# Minibinder variants against membrane-bound lytic murein transglycosylase C

The target was membrane-bound lytic murein transglycosylase C from Pseudomonadota.

Target sequence: MLALPGAAIAGNQKEEALADSVRLALANAIKDPAPPSPTFRNDADRQRYQLWLATMSARLQRKLPDDQTRNEFLATAWYEARRAGLDPGLVLGLIQVESAYRKYAVSIAGARGYMQVMPFWTNVIGDRNRSALFHMQTNLRYGCAILRMYLDMEGGNLYLALGRYNGSRGRPDYPNAVLKAWNNWK

Starting binder sequence: MSEKFDLPNSGRLSWKQKVFIFEAADKSKSFEEFLKAFKKELGNPKDYGITEDDLKELYKRVSA

The two are predicted to dock like this:
């Protein structure tokens, strides 16, 4: 079936059994009420963030032309990526591949929003509220937490973790696409 | 059939209308129920540049 190219590139996460301790840790990460506003150890970190925000905002303007929406999205993506111990540029590259920054994108398999999160995750680690996956912060939080989990499962091997994220572990197409897209956000 | 679906001309919809549409699709037990809810709240889909086939595709994916 020709669905493989689409499935290999787009969010086709598969529901797998999780150890109870992993499931509980993810559930706690999802429901932890943390604001999207960044905090910084010092002025140098704040300045690096502000430069990053300005740079990424300029690059993203064509896809998200509304200034308020674009800057809110970038601030939230930075926050949720950092909260999960991820590079924000990597997350932006993944979003480029998954949804092309379309907040309401829905795949054939039902994957939703920016990071193309499958609705079953709301059952496994959330509150069963599938519609919340169209809310920006919720989508980014789920997606970043899920990618972090796959990274931990793969011992830090990003290439294999990206394959898990897309349901194609070990195949090159999806990880190569995300790593290539990441270059746009460095 | 596109790998990622997004309603055409969704720029004519407010964010509250978009939230309503996706929540209605999640709550509805059939496409007919979803279409009825859409029409009751938003009126004719064609006023937004949206066809019934667009809504059927959305419902199918949300229900997957």

All structures and changes in binding described here were computed predictions, not measurements.

## The binder's N-terminal loop

The first mutant, E3S, scored about level with the starting design, which remained the current lead. Glu3, in the binder's N-terminal loop, had only brushed target Gly6, Ala7, Ala10, Val106, Ser107 and Ile108, and serine grazed just the last three. Binder Asp6 gained packing against target Tyr104. With such light contacts, shortening the side chain probably gave up little.

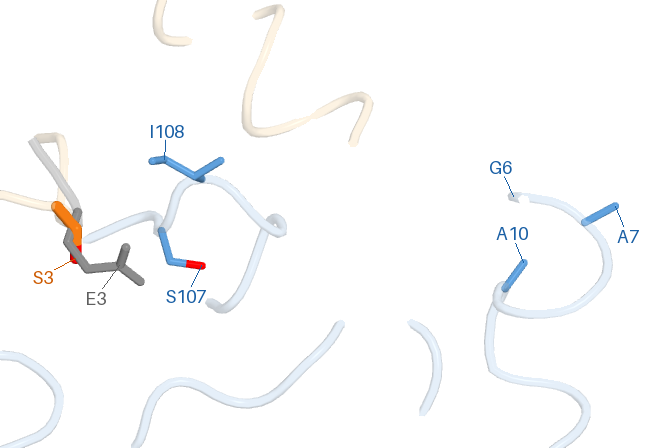
E3S near target Ala10, Ser107 and Ile108, with the old side chain in gray, the new one in orange and target residues in blue. Here and below, any dashes link polar atoms that lie close in one sampled model; the text counts only contacts that most of the models share.

K4I also made no real difference to the score and was set aside. Binder Lys4 had hydrogen-bonded to the backbone of target Glu98 and lain against Ser107 and Gln116. Isoleucine exchanged all of this for packing on target Ala105, which suggested that a nonpolar contact could compensate for the lysine's interactions.

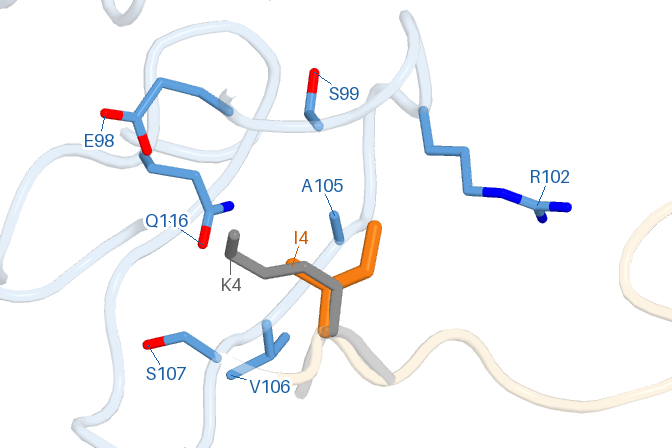
K4I with target Glu98, Ala105, Ser107 and Gln116.

## Helix 1 and the target's aromatic residues

F22Y was far superior to the start by the score and became the current lead. In binder helix 1, Phe22 had rested against target Tyr104 and Phe134, and tyrosine kept both partners. Elsewhere, binder Asp6 gained packing on Tyr104. Tyrosine adds a polar hydroxyl to the ring, but this formed no hydrogen bond to the target here, so the contacts did not explain the size of the gain.

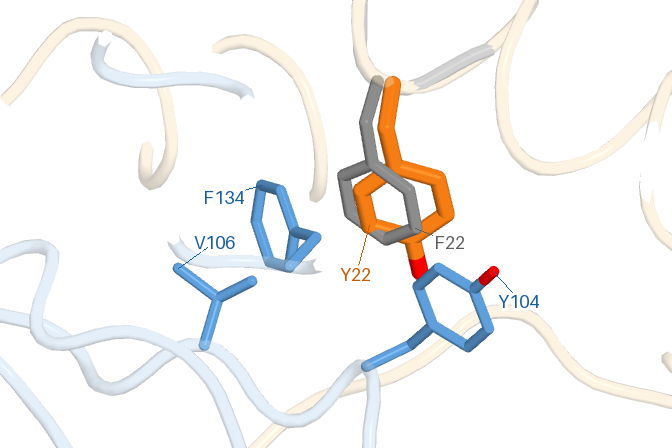
F22Y beside target Tyr104, Val106 and Phe134.

## The loop along target Arg102 to Ser107

Made on the F22Y design, F5Y left the score essentially unchanged and was not kept. Either residue at this binder loop position formed a backbone-to-backbone hydrogen bond with target Val106, an interaction that should be largely indifferent to a ring hydroxyl. Neighboring binder Asp6 traded its salt bridge with target Arg102 for packing on that residue and a hydrogen bond to the Ala105 backbone.

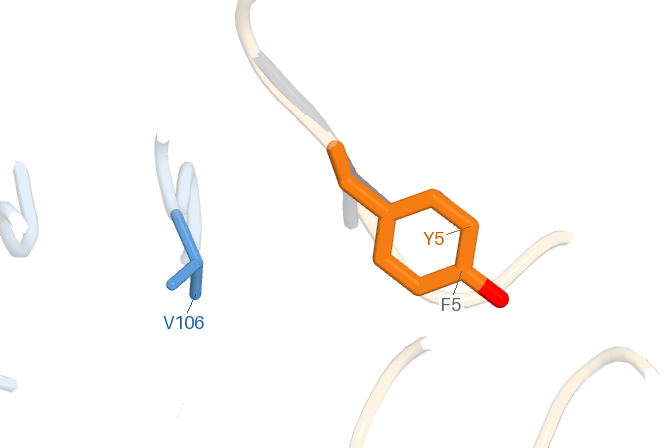
F5Y next to target Val106.

By the score, K4D was far inferior to the current lead. Aspartate touched target Ala105 but lost the lysine's hydrogen bond to Glu98 and its packing on Ser107 and Gln116. The salt bridge from binder Asp6 to target Arg102 also disappeared. Unlike isoleucine, aspartate offers little nonpolar surface in return, and its negative charge may have been unwelcome near target Glu98.

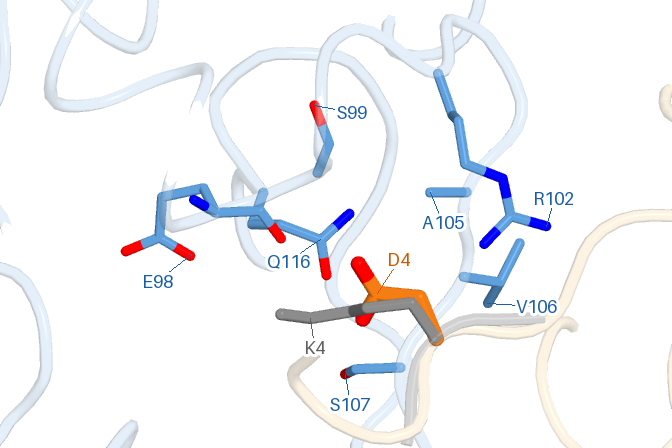
K4D among target Glu98, Arg102, Ala105, Ser107 and Gln116.

K4T proved inferior by the score as well, though less severely, so Lys4 stayed. Threonine hydrogen-bonded to target Arg102 and packed against Ala105, Val106, Ser107 and Gln116, but lacked the bond to the Glu98 backbone. That loss alone could not be the explanation, since isoleucine had lost the same bond without penalty in the starting design. Short polar side chains may simply have suited this site less than ones with more hydrocarbon.

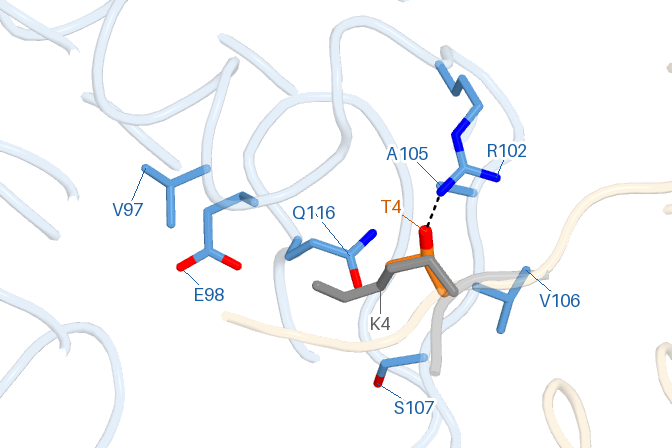
K4T with target Glu98, Arg102, Ala105, Val106, Ser107 and Gln116.

The D6E mutant was superior by the score, giving a current lead that carried both D6E and F22Y. Binder Asp6 had formed a salt bridge with target Arg102 and leaned on Tyr104, whereas glutamate packed against both without the bridge. Binder Asp26 also exchanged a hydrogen bond to target Ser131 for packing. Glutamate's extra methylene may have let the loop sit more comfortably, although the contacts gave no clear reason for the gain.

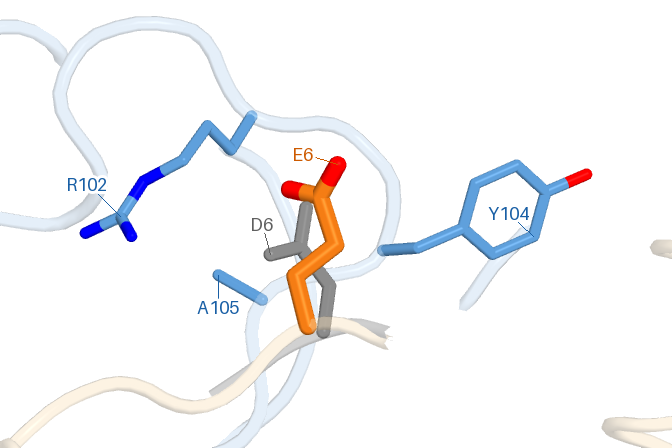
D6E alongside target Arg102, Tyr104 and Ala105.

## Helix 3 and the loop around target Ile108

R61Y, in binder helix 3, came out far inferior to the current lead by the score. Tyrosine preserved the arginine's packing on target Val106, Ser107 and Ile108 but not its hydrogen bond to the Val106 backbone. Binder Glu3 also lost a backbone hydrogen bond with target Ile108, and binder Val62 came away from target Phe134. New packing by binder Lys4 and Glu23 did not compensate. A rigid ring probably could not place a hydrogen-bond donor where the flexible arginine had.

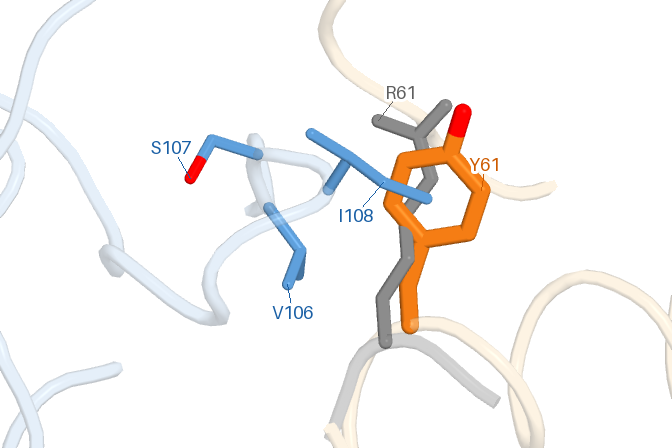
R61Y against target Val106, Ser107 and Ile108.

One residue along, V62F was likewise far inferior by the score. Binder Val62 had nestled against target Val106 and Phe134 while its backbone hydrogen-bonded to Arg112 and Arg130. Phenylalanine packed on Val106, Arg112 and Phe134, but those backbone bonds vanished, as did contacts between binder Asp26 and target Ser131. The larger ring probably displaced the end of the helix, and gains elsewhere, including a salt bridge from binder Lys4 to target Glu98, did not offset the losses.

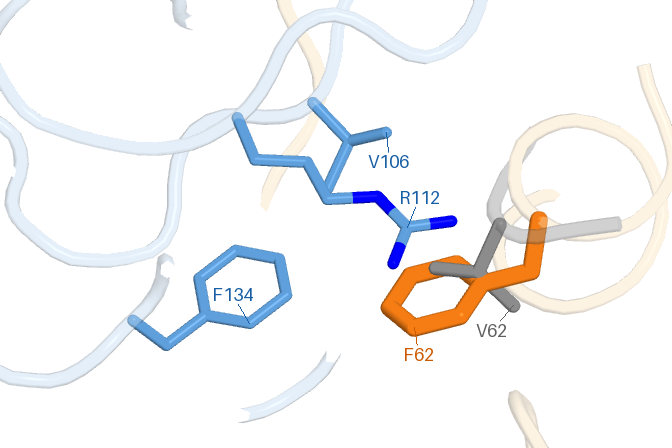
V62F with target Val106, Arg112 and Phe134.

The charge reversal E3K gave a mutant inferior by the score, and the current lead stood. In that lead, Glu3 of the binder loop lay against target Ala10 and shared a backbone-to-backbone hydrogen bond with Ile108. Lysine retained only the Ala10 contact. Because serine had been tolerated earlier, a shift of the loop seemed a likelier cause than a strict need for negative charge.

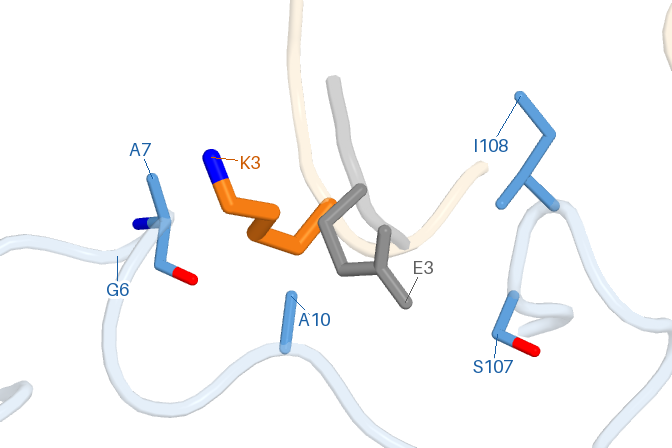
E3K near target Gly6, Ala7, Ala10 and Ile108.

## Helix 1 beside target Lys103 and Tyr104

W15E was superior by the score and joined D6E and F22Y in the current lead. Trp15, in binder helix 1, had made no lasting contact with the target. Glutamate formed a salt bridge with target Lys103 and a hydrogen bond to Tyr104. The benefit plausibly came from replacing an idle aromatic group with a carboxylate that matched both a nearby positive charge and a hydrogen-bond donor.

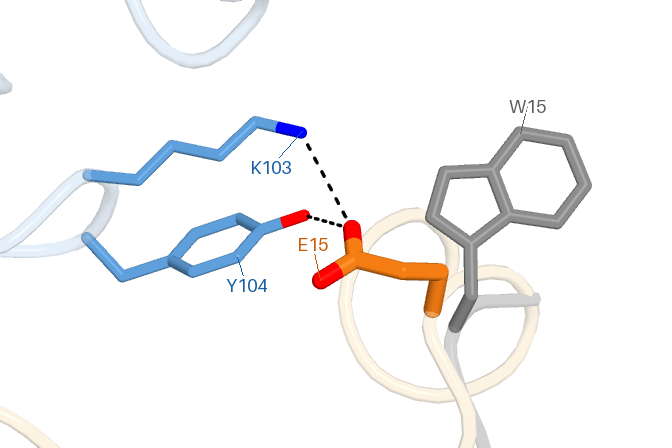
W15E beside target Lys103 and Tyr104.

With K18R, the score was comparable to the current lead's, and lysine was retained. Both side chains at this helix 1 position lay against target Tyr104, and the mutant added a hydrogen bond from binder Tyr22 to the Tyr104 backbone. Lysine and arginine are both long and positively charged, so they probably served equally well alongside the ring.

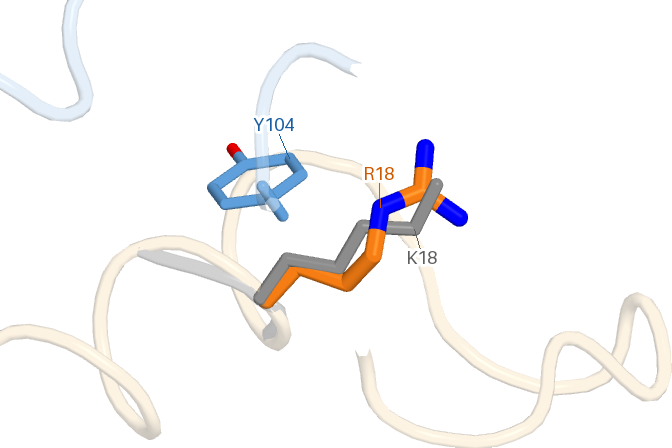
K18R next to target Tyr104.

## Both helices, from target Val106 to Phe134

The score placed R61V as inferior to the current lead. Valine in binder helix 3 still touched target Val106 but lost the hydrogen bond to its backbone and no longer reached Ser107 or Ile108. Binder Lys4 picked up packing on target Ala105 and Val106. Both replacements for Arg61 had now given up the same hydrogen bond, which suggested that it mattered. Tyrosine had kept more packing yet fared worse, perhaps because it also disturbed neighboring contacts.

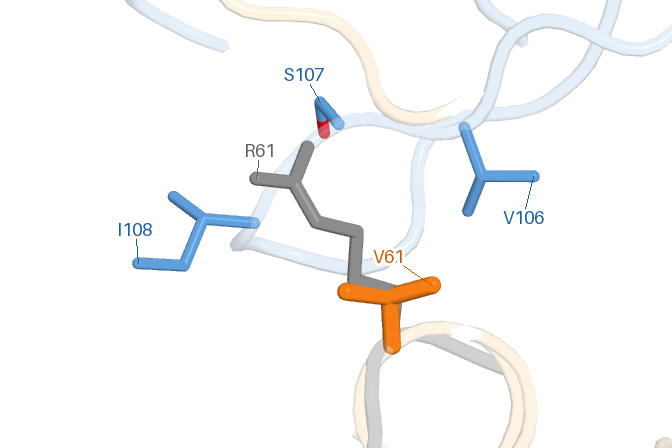
R61V with target Val106, Ser107 and Ile108.

D26W was far inferior by the score and was discarded. From binder helix 1, Asp26 had formed salt bridges with target Arg112 and Arg130 and a hydrogen bond to the Ser131 backbone. Tryptophan merely rested on Arg130, and the backbone of binder Val62 lost its hydrogen bond to that arginine. A compact carboxylate suits such a positively charged site, and a bulky neutral ring apparently could not stand in for it.

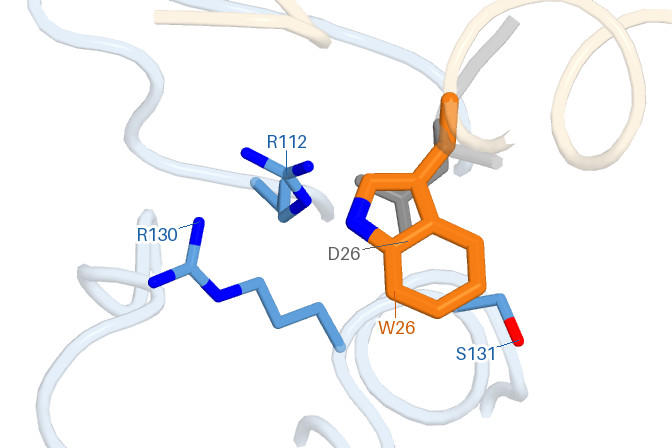
D26W among target Arg112, Arg130 and Ser131.

Y22A scored roughly on a par with the current lead, which kept its tyrosine. Alanine still contacted target Tyr104 and Phe134. Binder Val19 gained packing on Tyr104 and binder Glu23 hydrogen-bonded to target His135, while binder Val62 lost touch with Phe134. The new contacts may have compensated for the missing ring. Despite the large gain from F22Y, neither ring nor hydroxyl appeared essential in this later design.

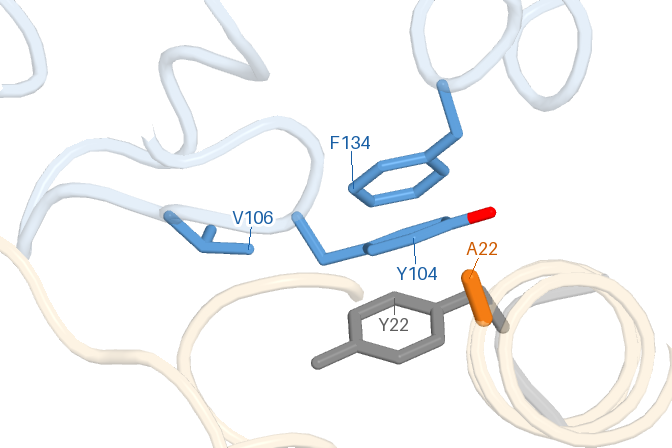
Y22A beside target Tyr104, Val106 and Phe134.

At the binder's C-terminus, A64Q was neither superior nor inferior by the score and was not adopted. Ala64 had only skimmed target Ile108, Ala109, Gly110 and Arg130. Glutamine hydrogen-bonded to the Ile108 backbone, packed against Ala109 and bonded to Arg130 through its own backbone. At a chain end, the cost of ordering a flexible residue and shedding its water may have canceled the benefit.

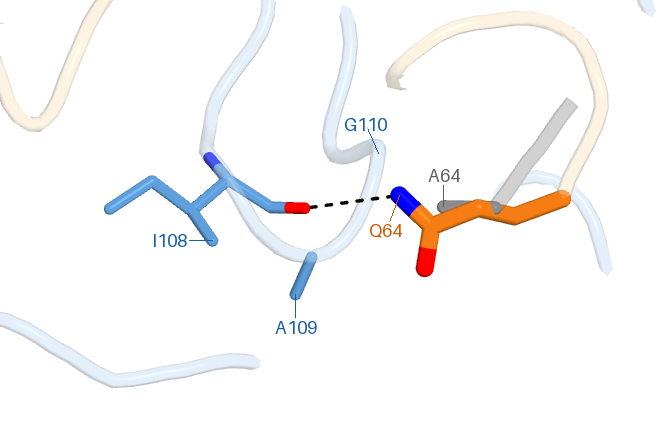
A64Q near target Ile108, Ala109 and Gly110.

L58I produced a near tie in the score, leaving the current lead in place. Leucine and isoleucine alike made only glancing contact with target Val106 from binder helix 3, consistent with a peripheral role. Binder Val62 lost its packing on target Val106 and Phe134 without evident cost, hinting that its backbone hydrogen bonds were the more important contribution.

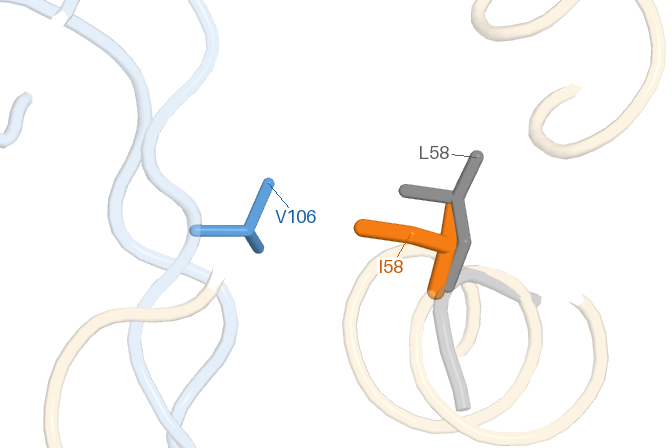
L58I next to target Val106.

## The interface as a whole

The best design overall carried D6E, W15E and F22Y. It was far superior to the start by the score, and its interface was predicted with confidence.

Final binder sequence: MSEKFELPNSGRLSEKQKVFIYEAADKSKSFEEFLKAFKKELGNPKDYGITEDDLKELYKRVSA

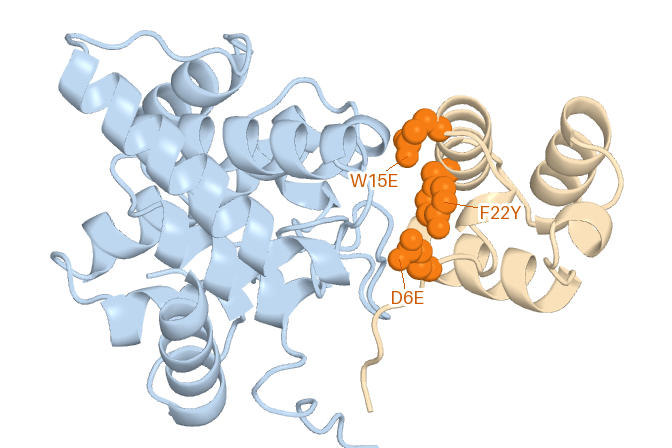
The final complex, with the target in pale blue, the binder in pale orange and the side chains of D6E, W15E and F22Y as orange spheres.

The predictions favored acidic binder residues facing the target's basic ones: Asp26 at Arg112 and Arg130, Glu15 at Lys103, and glutamate over aspartate at position 6, where it packed against Arg102. They also favored hydrogen bonds involving the main chain. Binder Phe5 and Arg61 both bonded to the backbone of target Val106, with position 61 apparently needing a long, flexible donor. Compact valine at binder position 62 allowed its backbone to reach target Arg112 and Arg130.

Binder position 4 accepted lysine or isoleucine, and position 18 accepted lysine or arginine against target Tyr104. At binder position 22, facing target Tyr104 and Phe134, tyrosine was strongly preferred to phenylalanine, although alanine later did about as well as tyrosine. The substitutions tried at binder positions 5, 58 and 64 made little difference.

For predicted binding, the choices to avoid were bulky aromatics at binder positions 26, 61 and 62, valine at 61, short polar residues at 4, and lysine at 3. Extra contacts alone were a poor guide, and the predictions generally favored matching the target's charges while preserving the hydrogen bonds around target Val106, Arg112 and Arg130.